Q: The starting design is a 94-residue minibinder against a bacterial transcriptional regulator of the MarR family.

Target: MNHDRRYVLLLSNAQKRLRRHLEARAEAQAGISLVQAGALFALLRQDGALSTEVASQLDIAPSAMTGLADRMLRAGLLERRVDEQDKRINRLWLTTHGREVAALAQGELAPLNQTLAEGFSSEEMQVVSRWLTAVAQRFA

Starting design: SELERFVNRVNRFYIAQVARALRRWRRASARYPPDSPQVKAAKKEAEWILIGFLSAQENLLRQLREAGSPQEFIRKVERLRAALAAILEWVRSQ

Predicted complex (target, then binder):
């Protein structure tokens, strides 16, 4: 079977269209940006994380993380608390509002994954997952 | 202040979203043919919301069980999940 071997173009186009859709949906459903949703997920996994830890998970620069955190603080999604053992360190914590918004955003993952897998078997999606993981690792 | 209060708030939001999505689908079905873009889009949105709500409830039930929450409260959430699963099956059958 002939298939398109232009993997860089395919990946780039798919990512751009998917990101556009997800940004619109995150705004419509929860009033947040996609990167804010990512930060909320990072704090769900590790509440009280360092700003640098969240930035690393999101693969964004520290300066971008500072702006993101400030916007989320102003929106009431998170708060800063001084670390109990080293008062020079500030950690990011979800507010009650932040946890509710995170739960709503998290509810988008299952239907998104079902949509992404439409027309493909479980075995085929395992190959896709393995390939995407490998690509990300090769160019870390 | 407690996990139960958090679960109630999340579930209340989702119940409202499901109700809104089902009403939109009903209205679209009354105005447009079954194969129209309007009816298809409204049905897909209802399915999307129901799938997400069921997934969220699985996660919330896990948290409630791990926290040792009152069994009566856990059963209430389980009954809600069962009702939502039945609604999703009905939506898919249409």
């Amino acid at each position: 079977m002939n298939h398109d071997r232009r993997y860089v173009l395919l990946l780039s186009n798919a990512q751009k269209r998917l990101r556009r859709h997800l940004e619109a949906r995150a705004e419509a459903q929860a009033g947040i940006s996609l990167v804010q949703a990512g930060a909320l997920f990072a704090l769900l996994r590790q509440d009280g994380a360092l700003s640098t830890e969240v930035a690393s998970q999101l693969d964004i620069a520290p300066s971008a993380m500072t702006g993101l955190a400030d916007r989320m603080l102003r929106a009431g999604l998170l708060e800063r608390r001084v670390d109990e053992q080293d008062k020079r360190i500030n950690r990011l914590w979800l507010t009650t509002h932040g946890r509710e918004v995170a739960a709503l955003a998290q509810g988008e993952l299952a239907p998104l994954n079902q949509t992404l897998a439409e027309g493909f078997s479980s075995e085929e999606m395992q190959v896709v997952s393995r390939w995407l993981t490998a690509v990300a690792q090769r160019f870390a | 202040s407690e996990l139960e209060r958090f679960v109630n708030r999340v579930n209340r939001f989702y119940i409202a979203q499901v109700a809104r999505a089902l009403r939109r689908w009903r209205r679209a079905s009354a105005r447009y043919p079954p194969d129209s873009p309007q009816v298809k889009a409204a049905k897909k949105e209802a399915e999307w919301i129901l799938i997400g709500f069921l997934s969220a409830q699985e996660n919330l039930l896990r948290q409630l069980r791990e926290a040792g929450s009152p069994q009566e409260f856990i059963r209430k959430v389980e009954r809600l999940r069962a009702a939502l699963a039945a609604i999703l099956e009905w939506v898919r059958s249409q």

How does it sit?

A: The binder's first helix lies along the target's Arg99, Glu100, Ala103 and Leu104. Its second meets target Arg25 and the stretch around Pro111, and its third reaches target Gln114. Every structure and effect described here comes from computation rather than measurement.

Q: Is methionine in place of the binder's Tyr14 bad news for binding?

A: Yes, predicted binding suffers badly. Tyr14, on the first helix, rests against target Leu104 and hydrogen-bonds to its backbone. Methionine has neither ring nor hydroxyl, and the mutant finds no reliable placement.

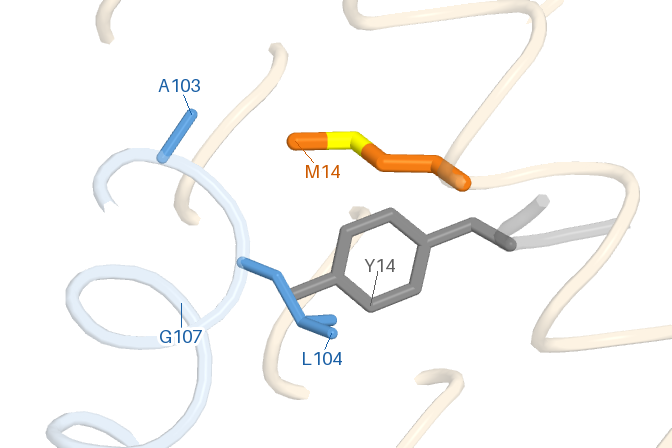
Methionine in place of Tyr14 near target Ala103, Leu104 and Gly107, with the old side chain gray, the new orange and the target's residues blue. Throughout, dashed lines are the polar contacts of just the one model drawn; the discussion ignores those that don't recur across predictions.

Q: Are tyrosine in place of Phe13, proline in place of Glu45 and valine in place of Ile51 likely to hurt?

A: Yes, they likely hurt greatly, leaving the docking uncertain. The original residues meet target Leu104, Arg25 and the Pro111 region, respectively. Proline may distort the second helix, but no replacement is isolated.

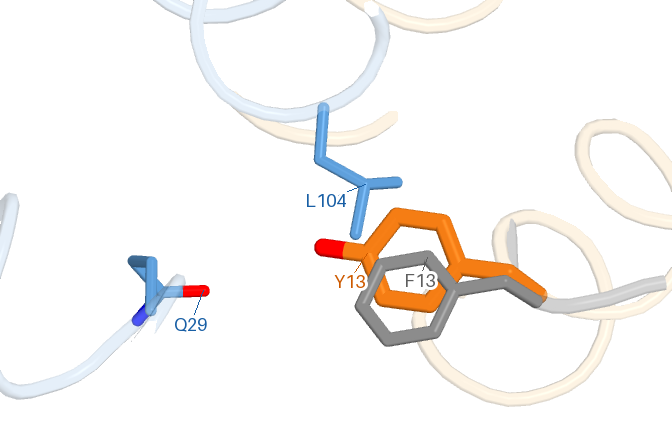
Tyrosine in place of Phe13, overlaid on the earlier pose beside target Gln29 and Leu104.

Q: Does serine in place of Trp48 weaken or strengthen the association?

A: It weakens the modelled association sharply, and no clear arrangement emerges. From the second helix, Trp48 touches target Arg25, Glu108, Pro111 and Leu112 and hydrogen-bonds to Glu108. Serine is probably too small to fill that space.

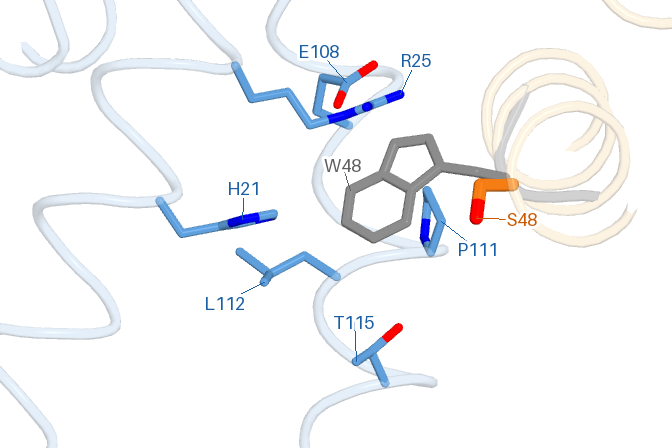
Serine in place of Trp48, overlaid on the earlier pose near target Arg25, Glu108 and Pro111.

Q: Do leucine in place of Phe6, lysine in place of Arg9 and isoleucine in place of Gly52 spell trouble?

A: Yes, expected binding plunges, with no convincing fit. Phe6 lies against target Arg99 and Glu100, and Arg9 forms a salt bridge with that glutamate. Gly52 grazes target Gly107 and Pro111, so isoleucine might crowd them, though any of the three replacements could be responsible.

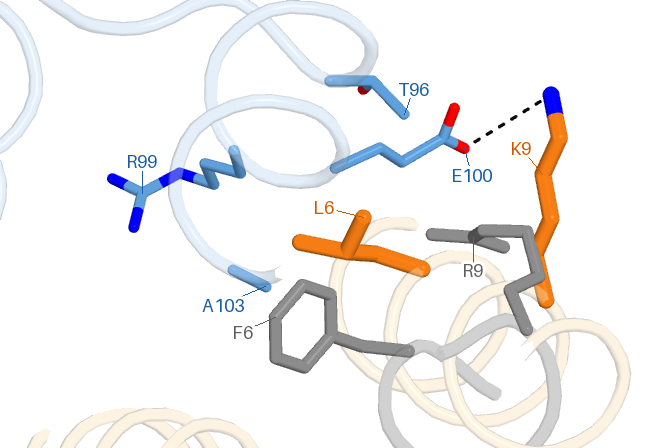
Leucine in place of Phe6 and lysine in place of Arg9, near target Arg99 and Glu100.

Q: Is phenylalanine in place of Leu60 likely to hurt the interaction?

A: No, it should actually help, and this mutant becomes the parent sequence. Neither side chain at this second-helix position steadily touches the target, so the effect may be indirect. Binder Phe6 gains contact with target Ala103, Val10 with target Glu100, and Glu45 hydrogen-bonds to target Gln29, while Tyr14 loses its hydrogen bond.

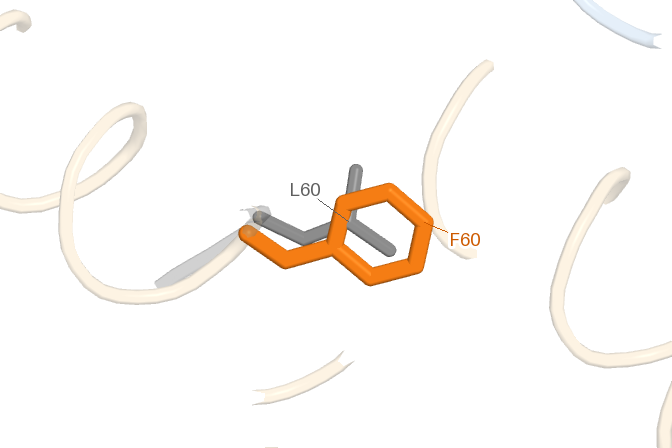
Phenylalanine in place of Leu60, with no target residue close enough to draw.

Q: Does arginine in place of Trp48 loosen or tighten the association?

A: It loosens the predicted association greatly, leaving no dependable pose. Arginine is long but probably cannot match the broad ring against target Pro111 and Leu112, and target Arg25 may repel it.

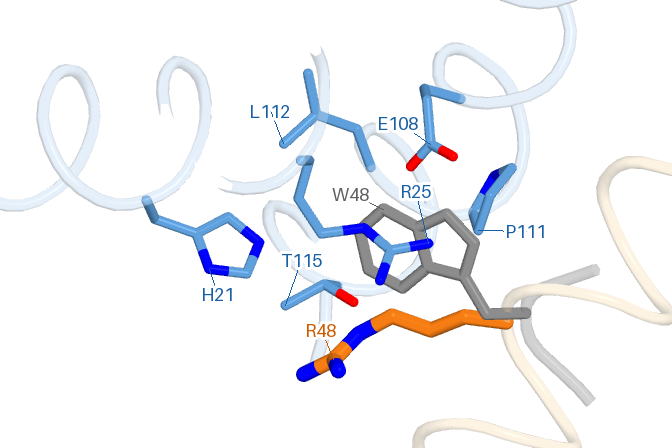
Arginine in place of Trp48, near target Arg25, Pro111 and Leu112.

Q: Is methionine in place of Gln57 bad news?

A: Yes, computed binding falls steeply and the placement becomes uncertain. Gln57, on the second helix, has no lasting target contact, so the contacts do not explain this.

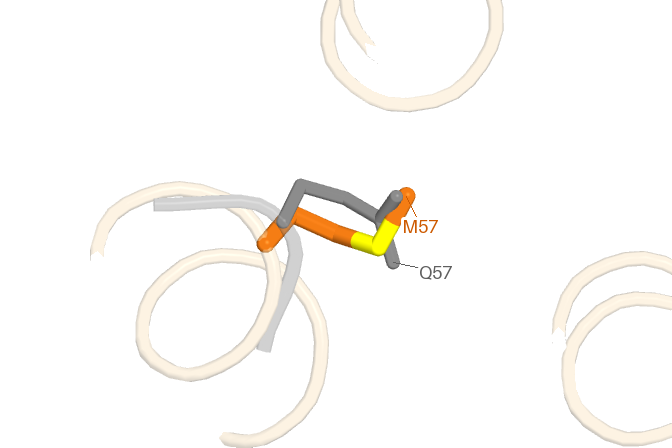
Methionine in place of Gln57, overlaid on the earlier pose with no target residue nearby.

Q: Would valine in place of Phe6 hurt the interaction?

A: No, it should help greatly, and it joins the parent sequence. Valine still meets target Arg99 and Glu100 but gives up Ala103, which binder Phe60 now reaches, perhaps because the smaller side chain leaves room. Binder Glu2 gains a hydrogen bond to target Thr96, while Glu45 loses its bond to target Gln29.

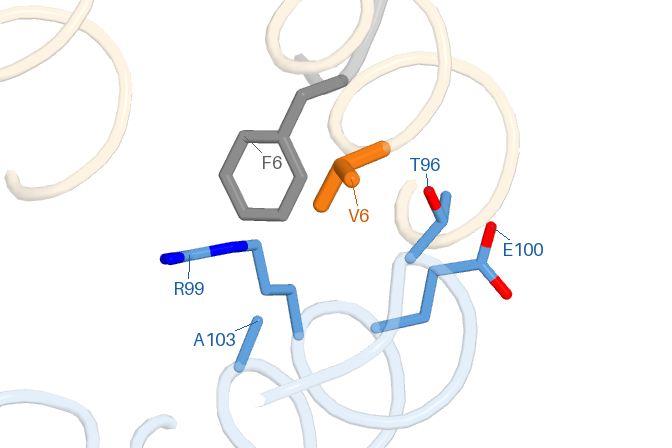
Valine in place of Phe6, near target Thr96, Arg99, Glu100 and Ala103.

Q: Do lysine in place of Val6, tyrosine in place of Trp48 and tryptophan in place of Phe60 weaken or strengthen binding?

A: They weaken predicted binding severely, with no trustworthy docking. The side chains facing target Arg99, Pro111 and Ala103 all change together, so the blame cannot be divided.

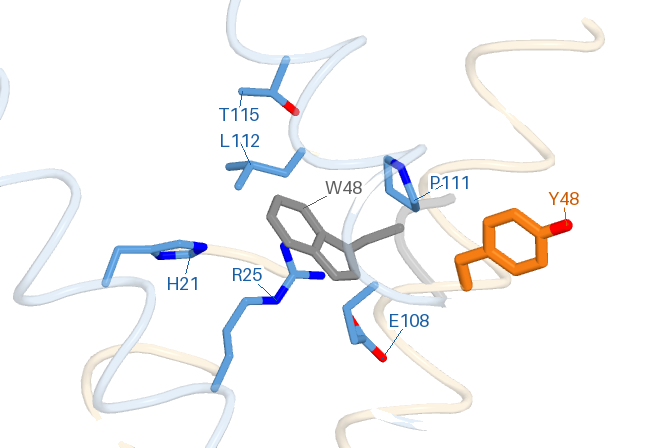
Tyrosine in place of Trp48, near target Arg25, Glu108 and Pro111.

Q: Are arginine in place of Val6, histidine in place of Arg9 and asparagine in place of Lys44 bad for binding?

A: Yes, modelled binding suffers heavily and no pose is convincing. In the parent sequence, Arg9 and Lys44 pair with target Glu100 and Glu118. Losing those charges may matter, as may putting a bulky positive residue beside target Arg99.

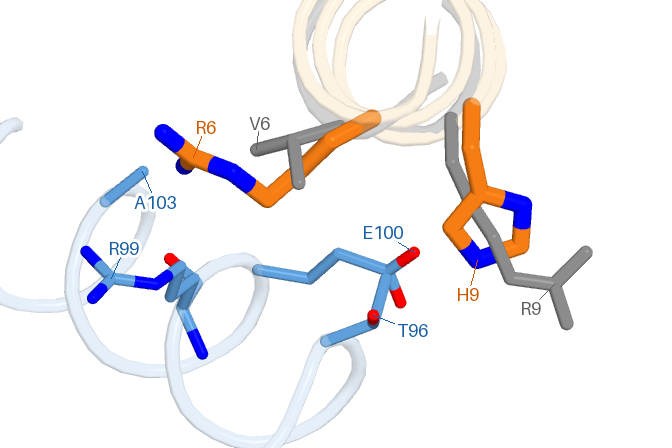
Arginine in place of Val6 and histidine in place of Arg9, overlaid on the earlier pose near target Arg99 and Glu100.

Q: Are valine in place of Glu2, tyrosine in place of Trp48 and tyrosine in place of Asn59 likely to hurt?

A: Yes, they likely hurt a great deal, although the mutant still docks. Val2 touches target Thr96 without the hydrogen bond, and Tyr59 leans on target Gln106, which asparagine only brushes. Tyr48 keeps the hydrogen bond to target Glu108 but loses packing against Glu108 and Leu112, a plausible contributor.

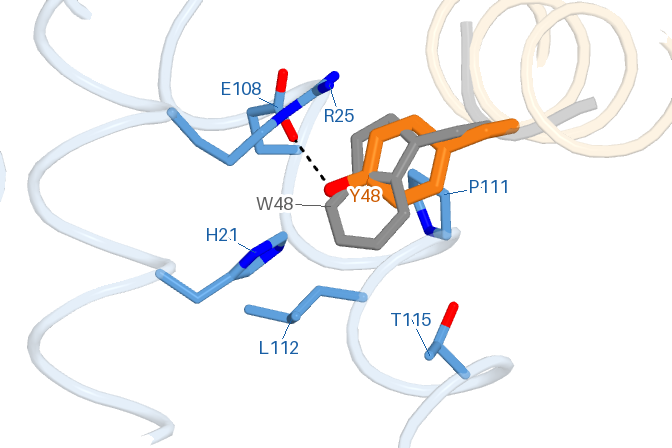
Tyrosine in place of Trp48, near target Glu108, Pro111 and Leu112.

Q: Do isoleucine in place of Phe13, glutamate in place of Lys44 and glutamine in place of Glu45 weaken or strengthen the association?

A: Neither: predicted binding is about level, and the parent sequence stays. Ile13 keeps contact with target Leu104, and binder Val10 joins it. Salt bridges to target Glu118, Arg25 and Glu100 disappear, so either they matter little or the new packing compensates.

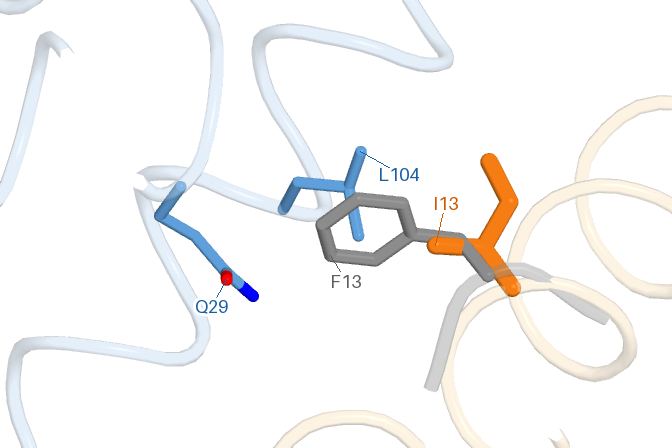
Isoleucine in place of Phe13, near target Gln29 and Leu104.

Q: Are isoleucine in place of Phe13, valine in place of Ile51 and threonine in place of Ala56 bad news?

A: No, good news: expected binding rises, and all three enter the parent sequence. Ile13 and Val10 again meet target Leu104, while binder Arg9 loses its salt bridge. Val51 retains contact with target Ala110 and Pro111, and Thr56 newly skims target Ala103 and Gly107. The fit may be closer, but no single replacement earns the credit.

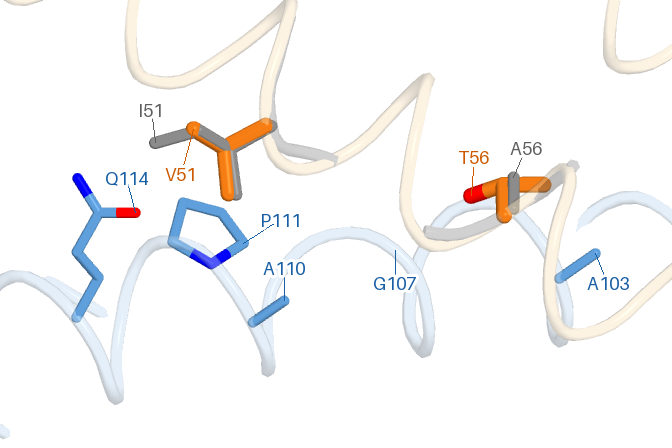
Valine in place of Ile51 and threonine in place of Ala56, near target Ala103, Gly107, Ala110 and Pro111.

Q: In this parent sequence, is serine in place of Trp48 likely to hurt?

A: Yes, it likely hurts severely, leaving no reliable placement. Trp48 now also touches target Thr115, and the gains elsewhere apparently cannot make up for its ring.

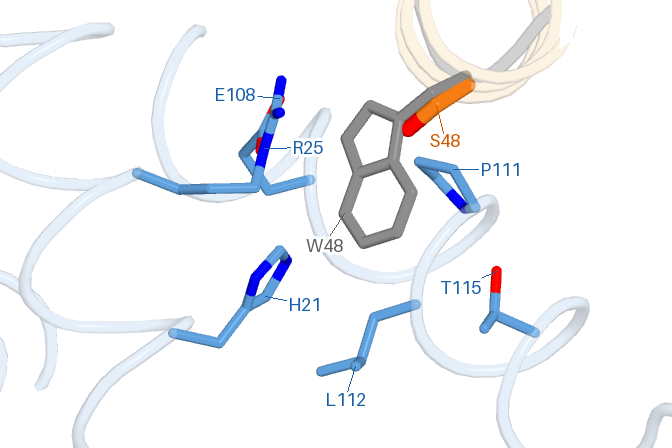
Serine in place of Trp48, overlaid on the earlier pose near target Glu108, Pro111 and Thr115.

Q: Does arginine in place of Lys44 weaken or strengthen the association?

A: Neither, as modelled, so the parent sequence keeps lysine. Both positive side chains reach from the second helix to form a salt bridge with target Glu118.

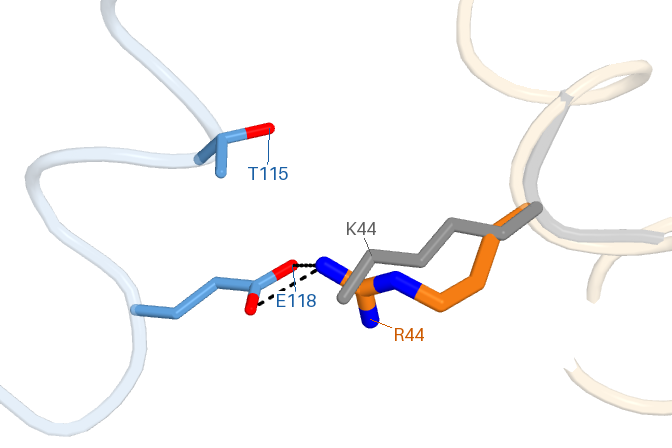
Arginine in place of Lys44, near target Thr115 and Glu118.

Q: Is leucine in place of Glu45 bad news for binding?

A: No, the prediction is about neutral, and glutamate stays. The salt bridge to target Arg25 gives way to a glancing touch, suggesting that this charge pair is dispensable.

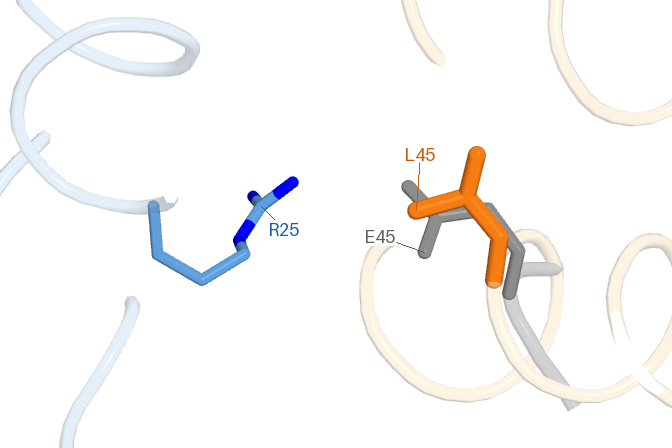
Leucine in place of Glu45, beside target Arg25.

Q: Which design ranks best overall?

A: The one carrying Val6, Ile13, Val51, Thr56 and Phe60. Its interface is confidently modelled, and its predicted binding is far better than the starting design's.

Final design: SELERVVNRVNRIYIAQVARALRRWRRASARYPPDSPQVKAAKKEAEWILVGFLSTQENFLRQLREAGSPQEFIRKVERLRAALAAILEWVRSQ

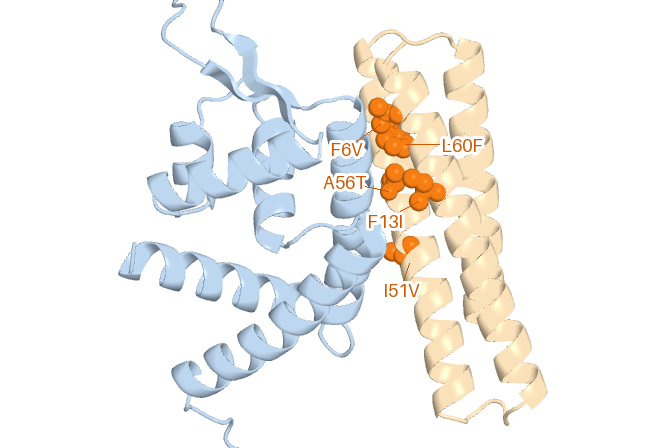
The final complex, with the target pale blue, the binder pale orange and side chains that differ from the start as orange spheres.

Q: What does this target want from a binder?

A: The predictions favor tryptophan at binder position 48, spanning target Arg25, Pro111 and Leu112 and hydrogen-bonding to Glu108. Along the target's Arg99 to Leu104 stretch, they favor compact hydrophobic residues at binder positions 6, 10 and 13, with aromatic Tyr14 and Phe60. Binder Val51 suits target Ala110 and Pro111, at least alongside Ile13 and Thr56.

Polar contacts surround this core, but the salt bridges from binder positions 9, 44 and 45 look negotiable. The predictions argue against replacing Trp48 and against methionine at 14 or 57. Less certainly, since these replacements come in groups, they disfavor positive charge at 6, proline at 45 and bulk at 52.